# Nanobody mutations against a Streptomyces peptidoglycan-binding protein

Target, a peptidoglycan-binding protein from Streptomyces: MTTRLGLLAAAVAVITGGLSTTADASPAAATLQYGSQGYGVKCVQEAVNDWAWRTGRGWPLSVDGGFGSGTRTWVKKFQSASGVSADGVVGQQTGNSVLANLQGDSTWRHDCYDYVPSTHG

Starting nanobody: QVQLQESGGGVVGPGGSLRLACAFSGRTSSIIIMAWFRQTPGEERDFVAAIKMSSGTTSYGDFVEGRFTITRDNAKNTVNLQMNFLKPEDTADYYCAAAVRITEYATKHYWGQGTQVTVSS

Here is the predicted structure of the unmutated complex.
Amino acid sequence: MTTRLGLLAAAVAVITGGLSTTADASPAAATLQYGSQGYGVKCVQEAVNDWAWRTGRGWPLSVDGGFGSGTRTWVKKFQSASGVSADGVVGQQTGNSVLANLQGDSTWRHDCYDYVPSTHG
Amino acid sequence: QVQLQESGGGVVGPGGSLRLACAFSGRTSSIIIMAWFRQTPGEERDFVAAIKMSSGTTSYGDFVEGRFTITRDNAKNTVNLQMNFLKPEDTADYYCAAAVRITEYATKHYWGQGTQVTVSS
């Protein structure tokens, strides 16, 4: 889905010589927050569930791709446990933790890298 | 669709025991997790216990401290929560929940109506 934000990557401003001047941030997947929908939200919900299971908090979220109030509440809990700002908004820092907590099918995990904002490049 | 019916709640003194049961029916082969949560008025639901239906692996909330045991009876399509050494703090409505896989990358939660547990001297 997606794809529309690749425009910044084109700024290959003058990369010359043997020194890499870019540790490219991955193309920014859209920030995920209350009201967001889609596969990125499913990835967040699954990762939060995986984390919740491992830490004795159950399997709290439907994986439905809708970022509602229940998802926001649990993202805040996940953020607090991950040492990032608990604002309920999945930007690059939270996204790094989301991707680190996915434990499911390897194919599904690879797909999530394209839909969750992160600093992975 | 999955239907859940709890039973076994009641009144018991401190240190006592109760056994809750949750009968589940409908599309039961799609259930991936059965769980118990509890809630007191004005508070969020707390995770009590869960069991993964495929592996039998269990998880418990920290406050359980080894006092509760979740089990399943595949012949009767029930999950049970044996609660021992009950404390006044365990007083709550106890809810059975099922996480049901509806597609490869989607799940939905179903909830029972709840059963009251009261621990009083």
């Amino acid at each position: 889905m997606t794809t529309r934000l690749g425009l910044l990557a084109a700024a290959v401003a003058v990369i010359t010589g043997g020194l890499s001047t870019t540790a490219d941030a991955s193309p920014a997947a859209a920030t995920l927050q209350y009201g967001s929908q889609g596969y990125g939200v499913k990835c967040v919900q699954e990762a939060v569930n995986d984390w919740a299971w491992r830490t004795g908090r159950g399997w709290p979220l439907s994986v439905d791709g809708g970022f509602g109030s229940g998802t926001r509440t649990w993202v805040k809990k996940f953020q607090s446990a991950s040492g990032v700002s608990a604002d309920g908004v999945v930007g690059q820092q939270t996204g790094n933790s989301v991707l680190a907590n996915l434990q499911g099918d390897s194919t599904w995990r690879h797909d999530c890298y394209d839909y969750v904002p992160s600093t992975h490049g | 669709q999955v239907q859940l019916q709890e039973s076994g709640g009641g009144v018991v003194g401190p240190g006592g025991s109760l056994r809750l049961a949750c009968a589940f029916s409908g599309r039961t082969s799609s259930i991936i997790i059965m769980a118990w949560f509890r809630q007191t008025p004005g508070e969020e639901r707390d995770f009590v216990a869960a069991i993964k239906m495929s592996s039998g692996t269990t998880s418990y909330g920290d406050f359980v401290e080894g006092r509760f045991t979740i089990t399943r009876d595949n012949a009767k399509n029930t999950v049970n929560l044996q609660m021992n050494f009950l404390k006044p703090e365990d007083t709550a409505d106890y809810y059975c929940a099922a996480a049901v896989r509806i597609t490869e990358y989607a799940t939905k939660h179903y909830w029972g109506q709840g059963t009251q547990v009261t621990v009083s001297s």

The site centered on the target's loop from Gly56 to Asp64 and the nearby helical residue Trp53. The binder's CDR1 and CDR2 gathered around Trp53, while CDR3 followed the loop and reached target Trp108. Numbering is sequential along each chain and follows no antibody scheme. All structures and outcomes here were computed, and none was measured in an experiment.

## Variant 1

Binder tyrosine 105, a CDR3 residue resting against target Trp108, was changed to glycine. The variant ranked lower than the starting design. It could not be placed reliably on the target, perhaps because glycine removed an aromatic contact and loosened the loop.

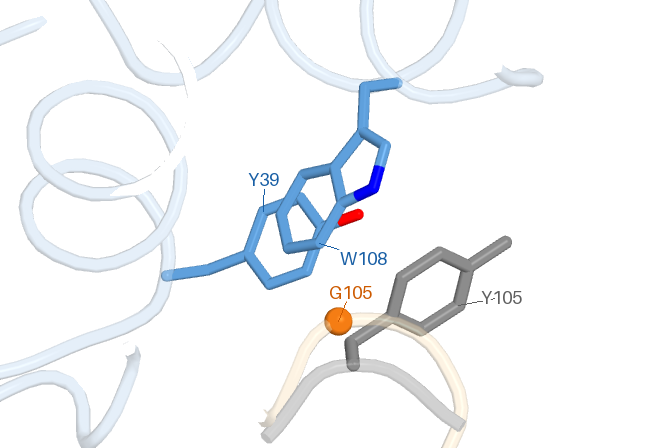
Tyrosine 105 to glycine near target Tyr39 and Trp108, with the old side chain gray, the new residue orange and target residues blue. Only one of the repeated predictions is pictured each time, with dashes for its possible hydrogen bonds; the text follows the consensus of the predictions, so the two can differ.

## Variant 2

Binder threonine 107 became serine. This CDR3 threonine had hydrogen-bonded to the backbone of target Val63 through both its backbone and its side chain. The mutation was predicted to diminish binding greatly, and no dependable pose emerged. Serine keeps the hydroxyl, so threonine's methyl group may have helped orient it in this particular design.

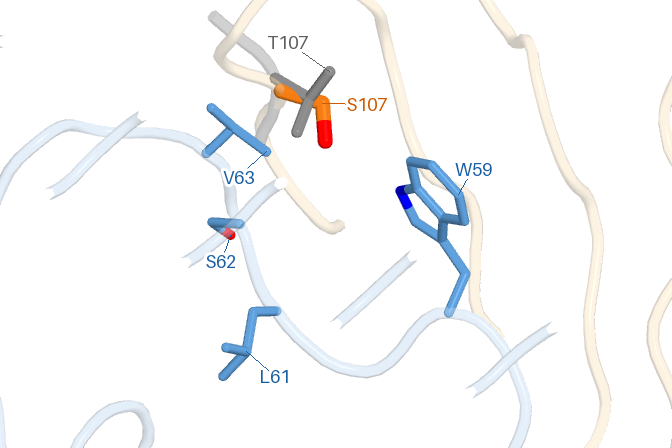
Threonine 107 to serine, overlaid on the earlier pose beside target Ser62 and Val63.

## Variant 3

In CDR2, lysine 52 went to aspartate and serine 59 to phenylalanine. Both had touched target Trp53, and the serine had hydrogen-bonded to its backbone. The pair came out far behind in the prediction, with no trustworthy placement. Losing either that bond or lysine's long hydrocarbon stem could have been responsible.

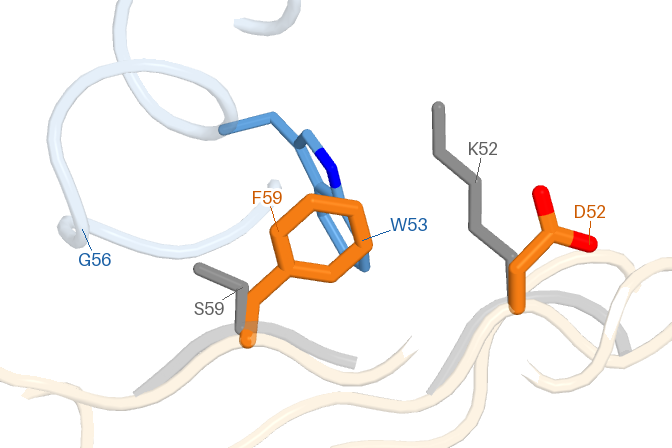
Lysine 52 to aspartate and serine 59 to phenylalanine, overlaid on the earlier pose near target Trp53 and Gly56.

## Variant 4

This variant changed binder alanine 106 to glycine and threonine 107 to isoleucine. The alanine had grazed target Lys42 and Val63, and the threonine had bonded to Val63. It underperformed badly in silico, and its pose was uncertain. Added flexibility or the missing hydroxyl may have unsettled CDR3.

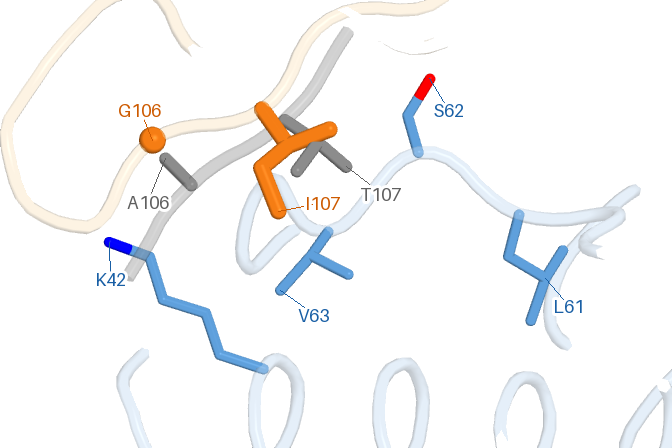
Alanine 106 to glycine and threonine 107 to isoleucine, superimposed on the earlier pose by target Lys42 and Val63.

## Variant 5

Binder tyrosine 105, against target Trp108, became tryptophan, and threonine 107, bonded to target Val63, became asparagine. The result ranked far lower than the start. Both replacements are larger and may have fitted poorly, though there was no reliable pose to show it.

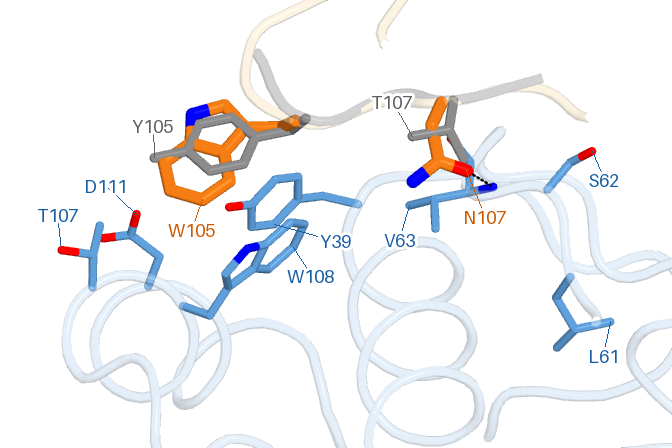
Tyrosine 105 to tryptophan and threonine 107 to asparagine, with target Tyr39, Val63 and Trp108.

## Variant 6

CDR3 histidine 109 was mutated to tryptophan. The histidine had lain against target Trp59 and Leu61, hydrogen-bonding to the Trp59 backbone and, through its own backbone, to Ser62. The mutation was predicted to diminish binding sharply. Its contacts were unresolved, but the double ring was plausibly too bulky beside the target loop.

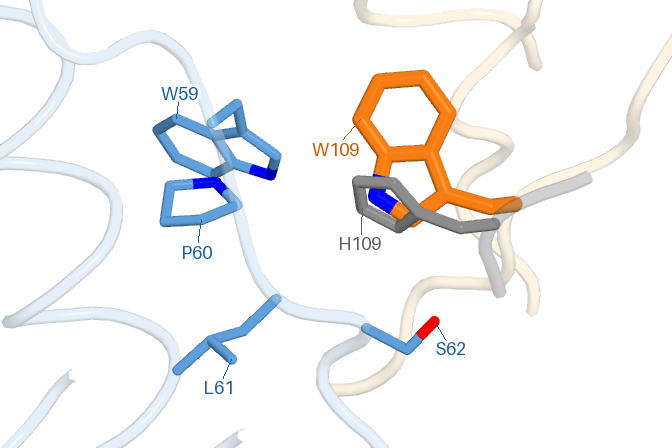
Histidine 109 to tryptophan beside target Trp59, Pro60, Leu61 and Ser62.

## Variant 7

Binder lysine 52 to aspartate was paired with threonine 107 to asparagine, at the contacts with target Trp53 and Val63 respectively. In the prediction this came out far behind, without a credible pose. Neither mutation was tried alone, so their effects could not be separated.

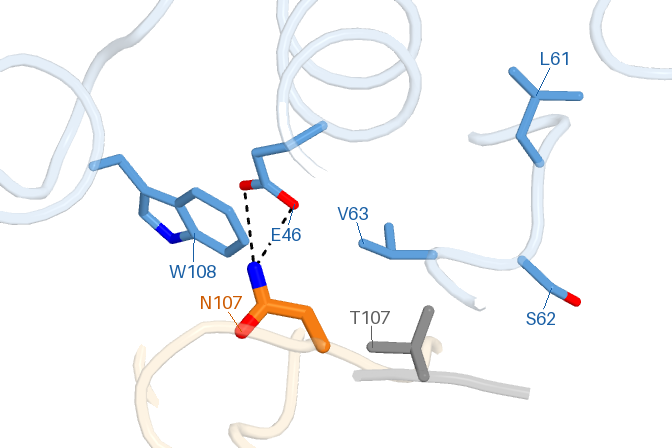
Threonine 107 to asparagine near target Glu46, Val63 and Trp108.

## Variant 8

Binder lysine 52, on target Trp53, became methionine, while threonine 107, on target Val63, became tyrosine. The variant ranked much lower and had no clear placement. Methionine resembles lysine's stem without the charge, and tyrosine holds its hydroxyl much farther out than threonine; either difference could have mattered.

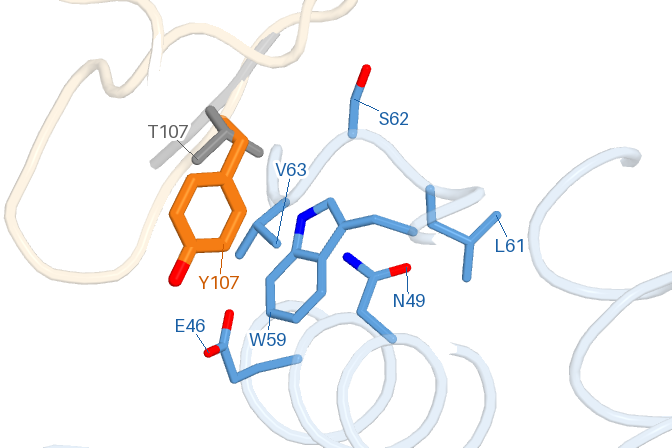
Threonine 107 to tyrosine, overlaid on the earlier pose near target Glu46, Asn49 and Val63.

## Variant 9

Binder lysine 52, which lay against target Trp53, was changed to isoleucine. This single mutation underperformed heavily in silico and left the pose in doubt. A long, flexible, positive side chain may suit the electron-rich tryptophan ring better than a short, branched one.

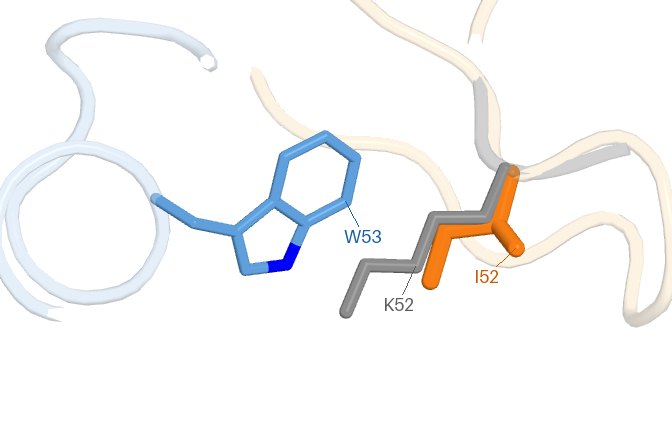
Lysine 52 to isoleucine, superimposed on the earlier pose beside target Trp53.

## Variant 10

CDR1 isoleucine 33 went to tryptophan and CDR3 histidine 109 to isoleucine. The former had touched target Trp53 and Trp59, and the latter had bonded to the target loop. The variant came out behind in the prediction, with no convincing pose. Crowding at position 33 or a lost hydrogen bond at 109 could explain this.

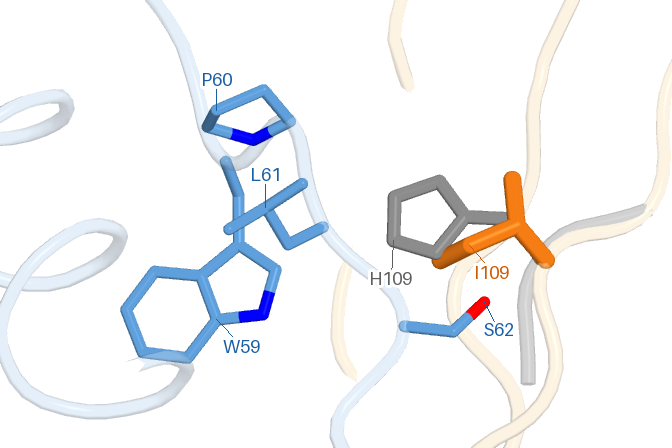
Histidine 109 to isoleucine, overlaid on the earlier pose by target Trp59 and Leu61.

## Variant 11

Binder lysine 52 became tyrosine and threonine 107 became asparagine, replacing partners of target Trp53 and Val63. Together they were predicted to diminish binding greatly. No firm placement emerged, possibly because two separate parts of the interface were disturbed at once.

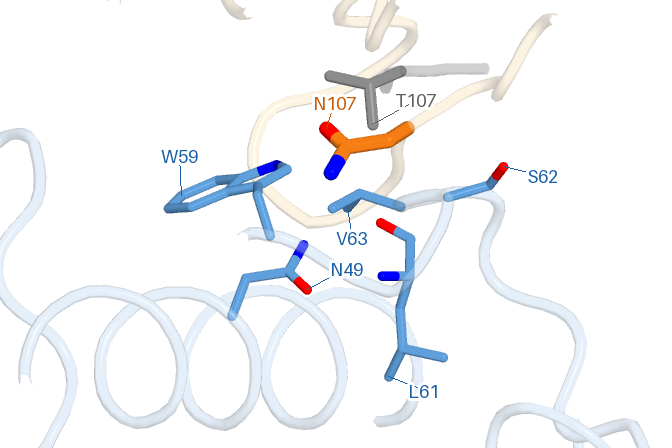
Threonine 107 to asparagine, laid onto the earlier pose near target Asn49, Trp59 and Val63.

## Variant 12

Binder threonine 57 became glutamate and tyrosine 105 became phenylalanine. The threonine, in CDR2, had only brushed target Trp53, and the tyrosine had rested on target Trp108. The variant ranked higher and became the best design so far, carrying both mutations forward.

Binder Glu57 lay against target Trp53 and hydrogen-bonded to it, while Phe105 contacted the target's Tyr39, Thr107 and Trp108. Glutamate's reach probably let it accept a bond from the indole NH, and a ring without a hydroxyl may have settled better among the target's aromatics. Either mutation, or both, could have produced the gain.

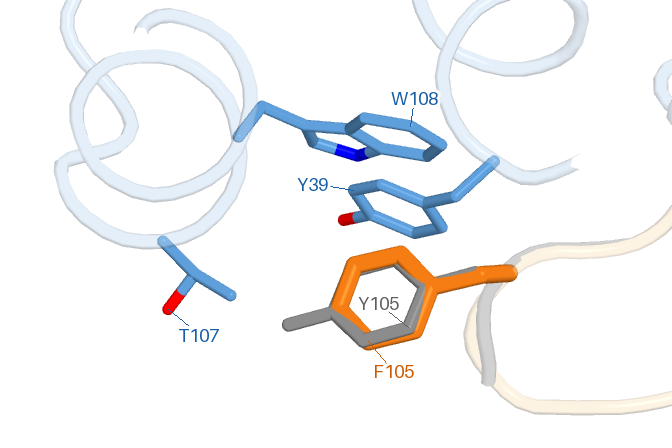
Tyrosine 105 to phenylalanine among target Tyr39, Thr107 and Trp108.

## Variant 13

Binder histidine 109 was changed to asparagine. In the best design so far, it had touched target Trp59 and Leu61 and hydrogen-bonded to Ser62 and the Trp59 backbone. The variant outperformed that design in silico, and the mutation was kept.

Asn109 bonded to the backbones of both target Trp59 and Pro60 and retained its own backbone bond to Ser62, giving up the ring packing and the side-chain bond to Ser62. A compact amide seemed to match this exposed backbone better than a ring did.

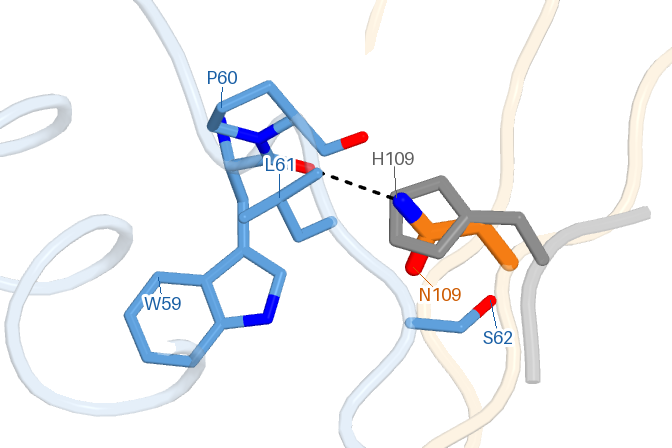
Histidine 109 to asparagine beside target Trp59, Pro60, Leu61 and Ser62.

## Variant 14

CDR2 threonine 58 went to proline and CDR3 alanine 99 to serine. They had made only glancing contact with target Trp53 and Trp59 respectively. The pair ranked lower than the best design so far. Contacts remained just as faint and did not explain the drop.

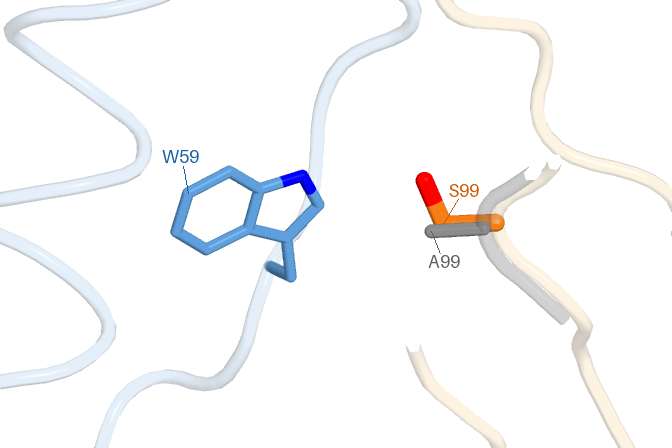
Alanine 99 to serine next to target Trp59.

## Variant 15

Binder lysine 52, against target Trp53, became phenylalanine, and threonine 107, bonded to target Val63, became isoleucine. The variant came out far behind in the prediction and could not be positioned with confidence. Loss of the charge, the hydroxyl or both may have been the cause.

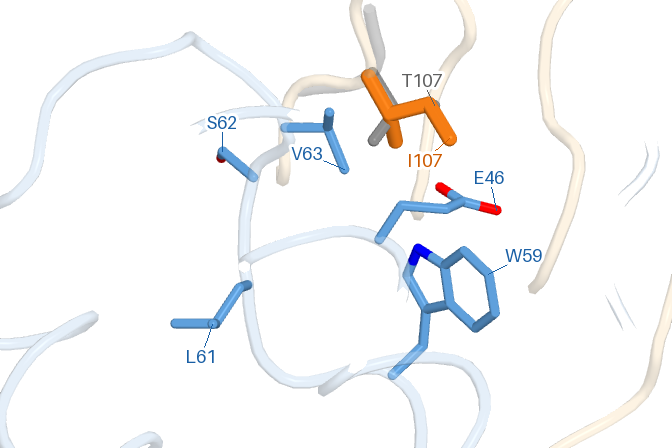
Threonine 107 to isoleucine, overlaid on the earlier pose near target Glu46, Trp59 and Val63.

## Variant 16

Binder threonine 107, with its two hydrogen bonds to target Val63, was again changed to serine, now alongside Glu57, Phe105 and Asn109. The variant ranked about level with the best design so far, and threonine stayed. Ser107 kept only the backbone-to-backbone bond. The three retained mutations perhaps steadied the interface enough to absorb a change that had been costly in variant 2.

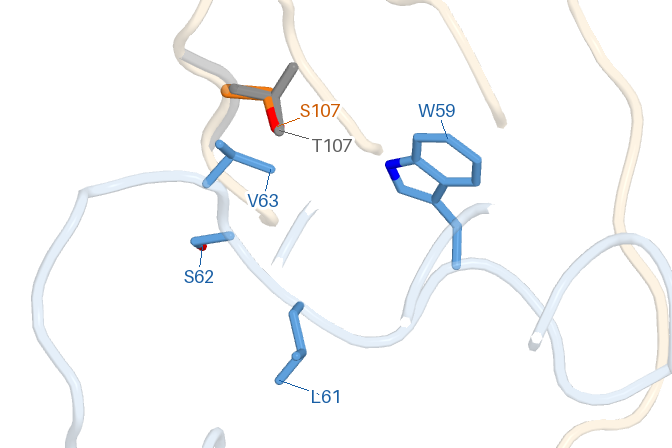
Threonine 107 to serine beside target Leu61, Ser62 and Val63.

## Variant 17

Binder serine 59, touching target Trp53, became leucine, and threonine 107, bonded to target Val63, became arginine. The combination underperformed in silico. Leu59 contacted target Trp53 and Gly56. Arg107 formed a salt bridge with target Glu46, lay against Trp59 and Val63, and kept the backbone pairing. These added contacts may not have repaid the cost of fitting larger side chains, though neither mutation could be singled out.

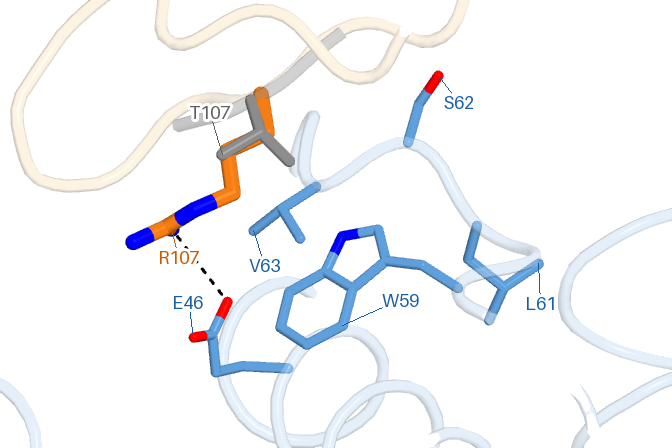
Threonine 107 to arginine with target Glu46, Trp59 and Val63.

## The final design and what the target favors

Variant 13 was the best overall, combining threonine 57 to glutamate, tyrosine 105 to phenylalanine and histidine 109 to asparagine. It ranked far higher than the start, with a moderately confident predicted interface.

Final nanobody: QVQLQESGGGVVGPGGSLRLACAFSGRTSSIIIMAWFRQTPGEERDFVAAIKMSSGETSYGDFVEGRFTITRDNAKNTVNLQMNFLKPEDTADYYCAAAVRITEFATKNYWGQGTQVTVSS

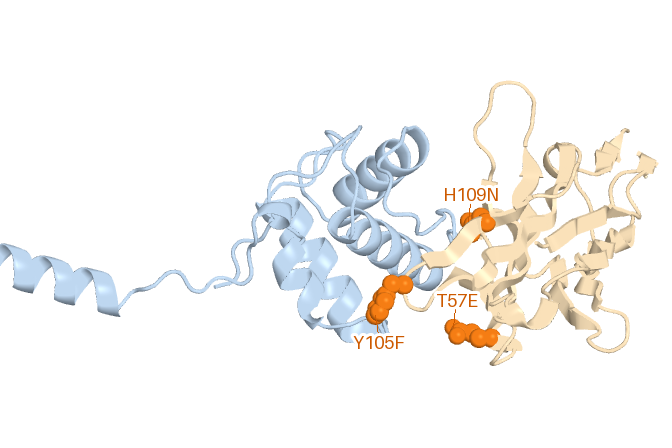
The final complex, with the target pale blue, the binder pale orange and the mutated side chains as orange spheres.

Along the target's Trp59 to Val63 stretch, the predictions favored compact polar binder residues that hydrogen-bond to backbone: asparagine at 109 and threonine at 107, where serine was tolerated only in the improved design. Around target Trp53, they favored keeping binder Lys52. Glutamate at 57, also on Trp53, and phenylalanine at 105, against target Tyr39 and Trp108, were favored as a pair.

Binder Ile33, Ala50 and Ser59 completed the modelled packing on Trp53. In the framework, Phe47 covered target Gly56 to Gly58 and Glu44 formed a salt bridge with target Lys77, but neither was varied.

The predictions argued against isoleucine at binder position 52, glycine at 105 and tryptophan at 109. Every variant with a larger residue at 33, 59 or 107 also fell behind, although each carried a second mutation.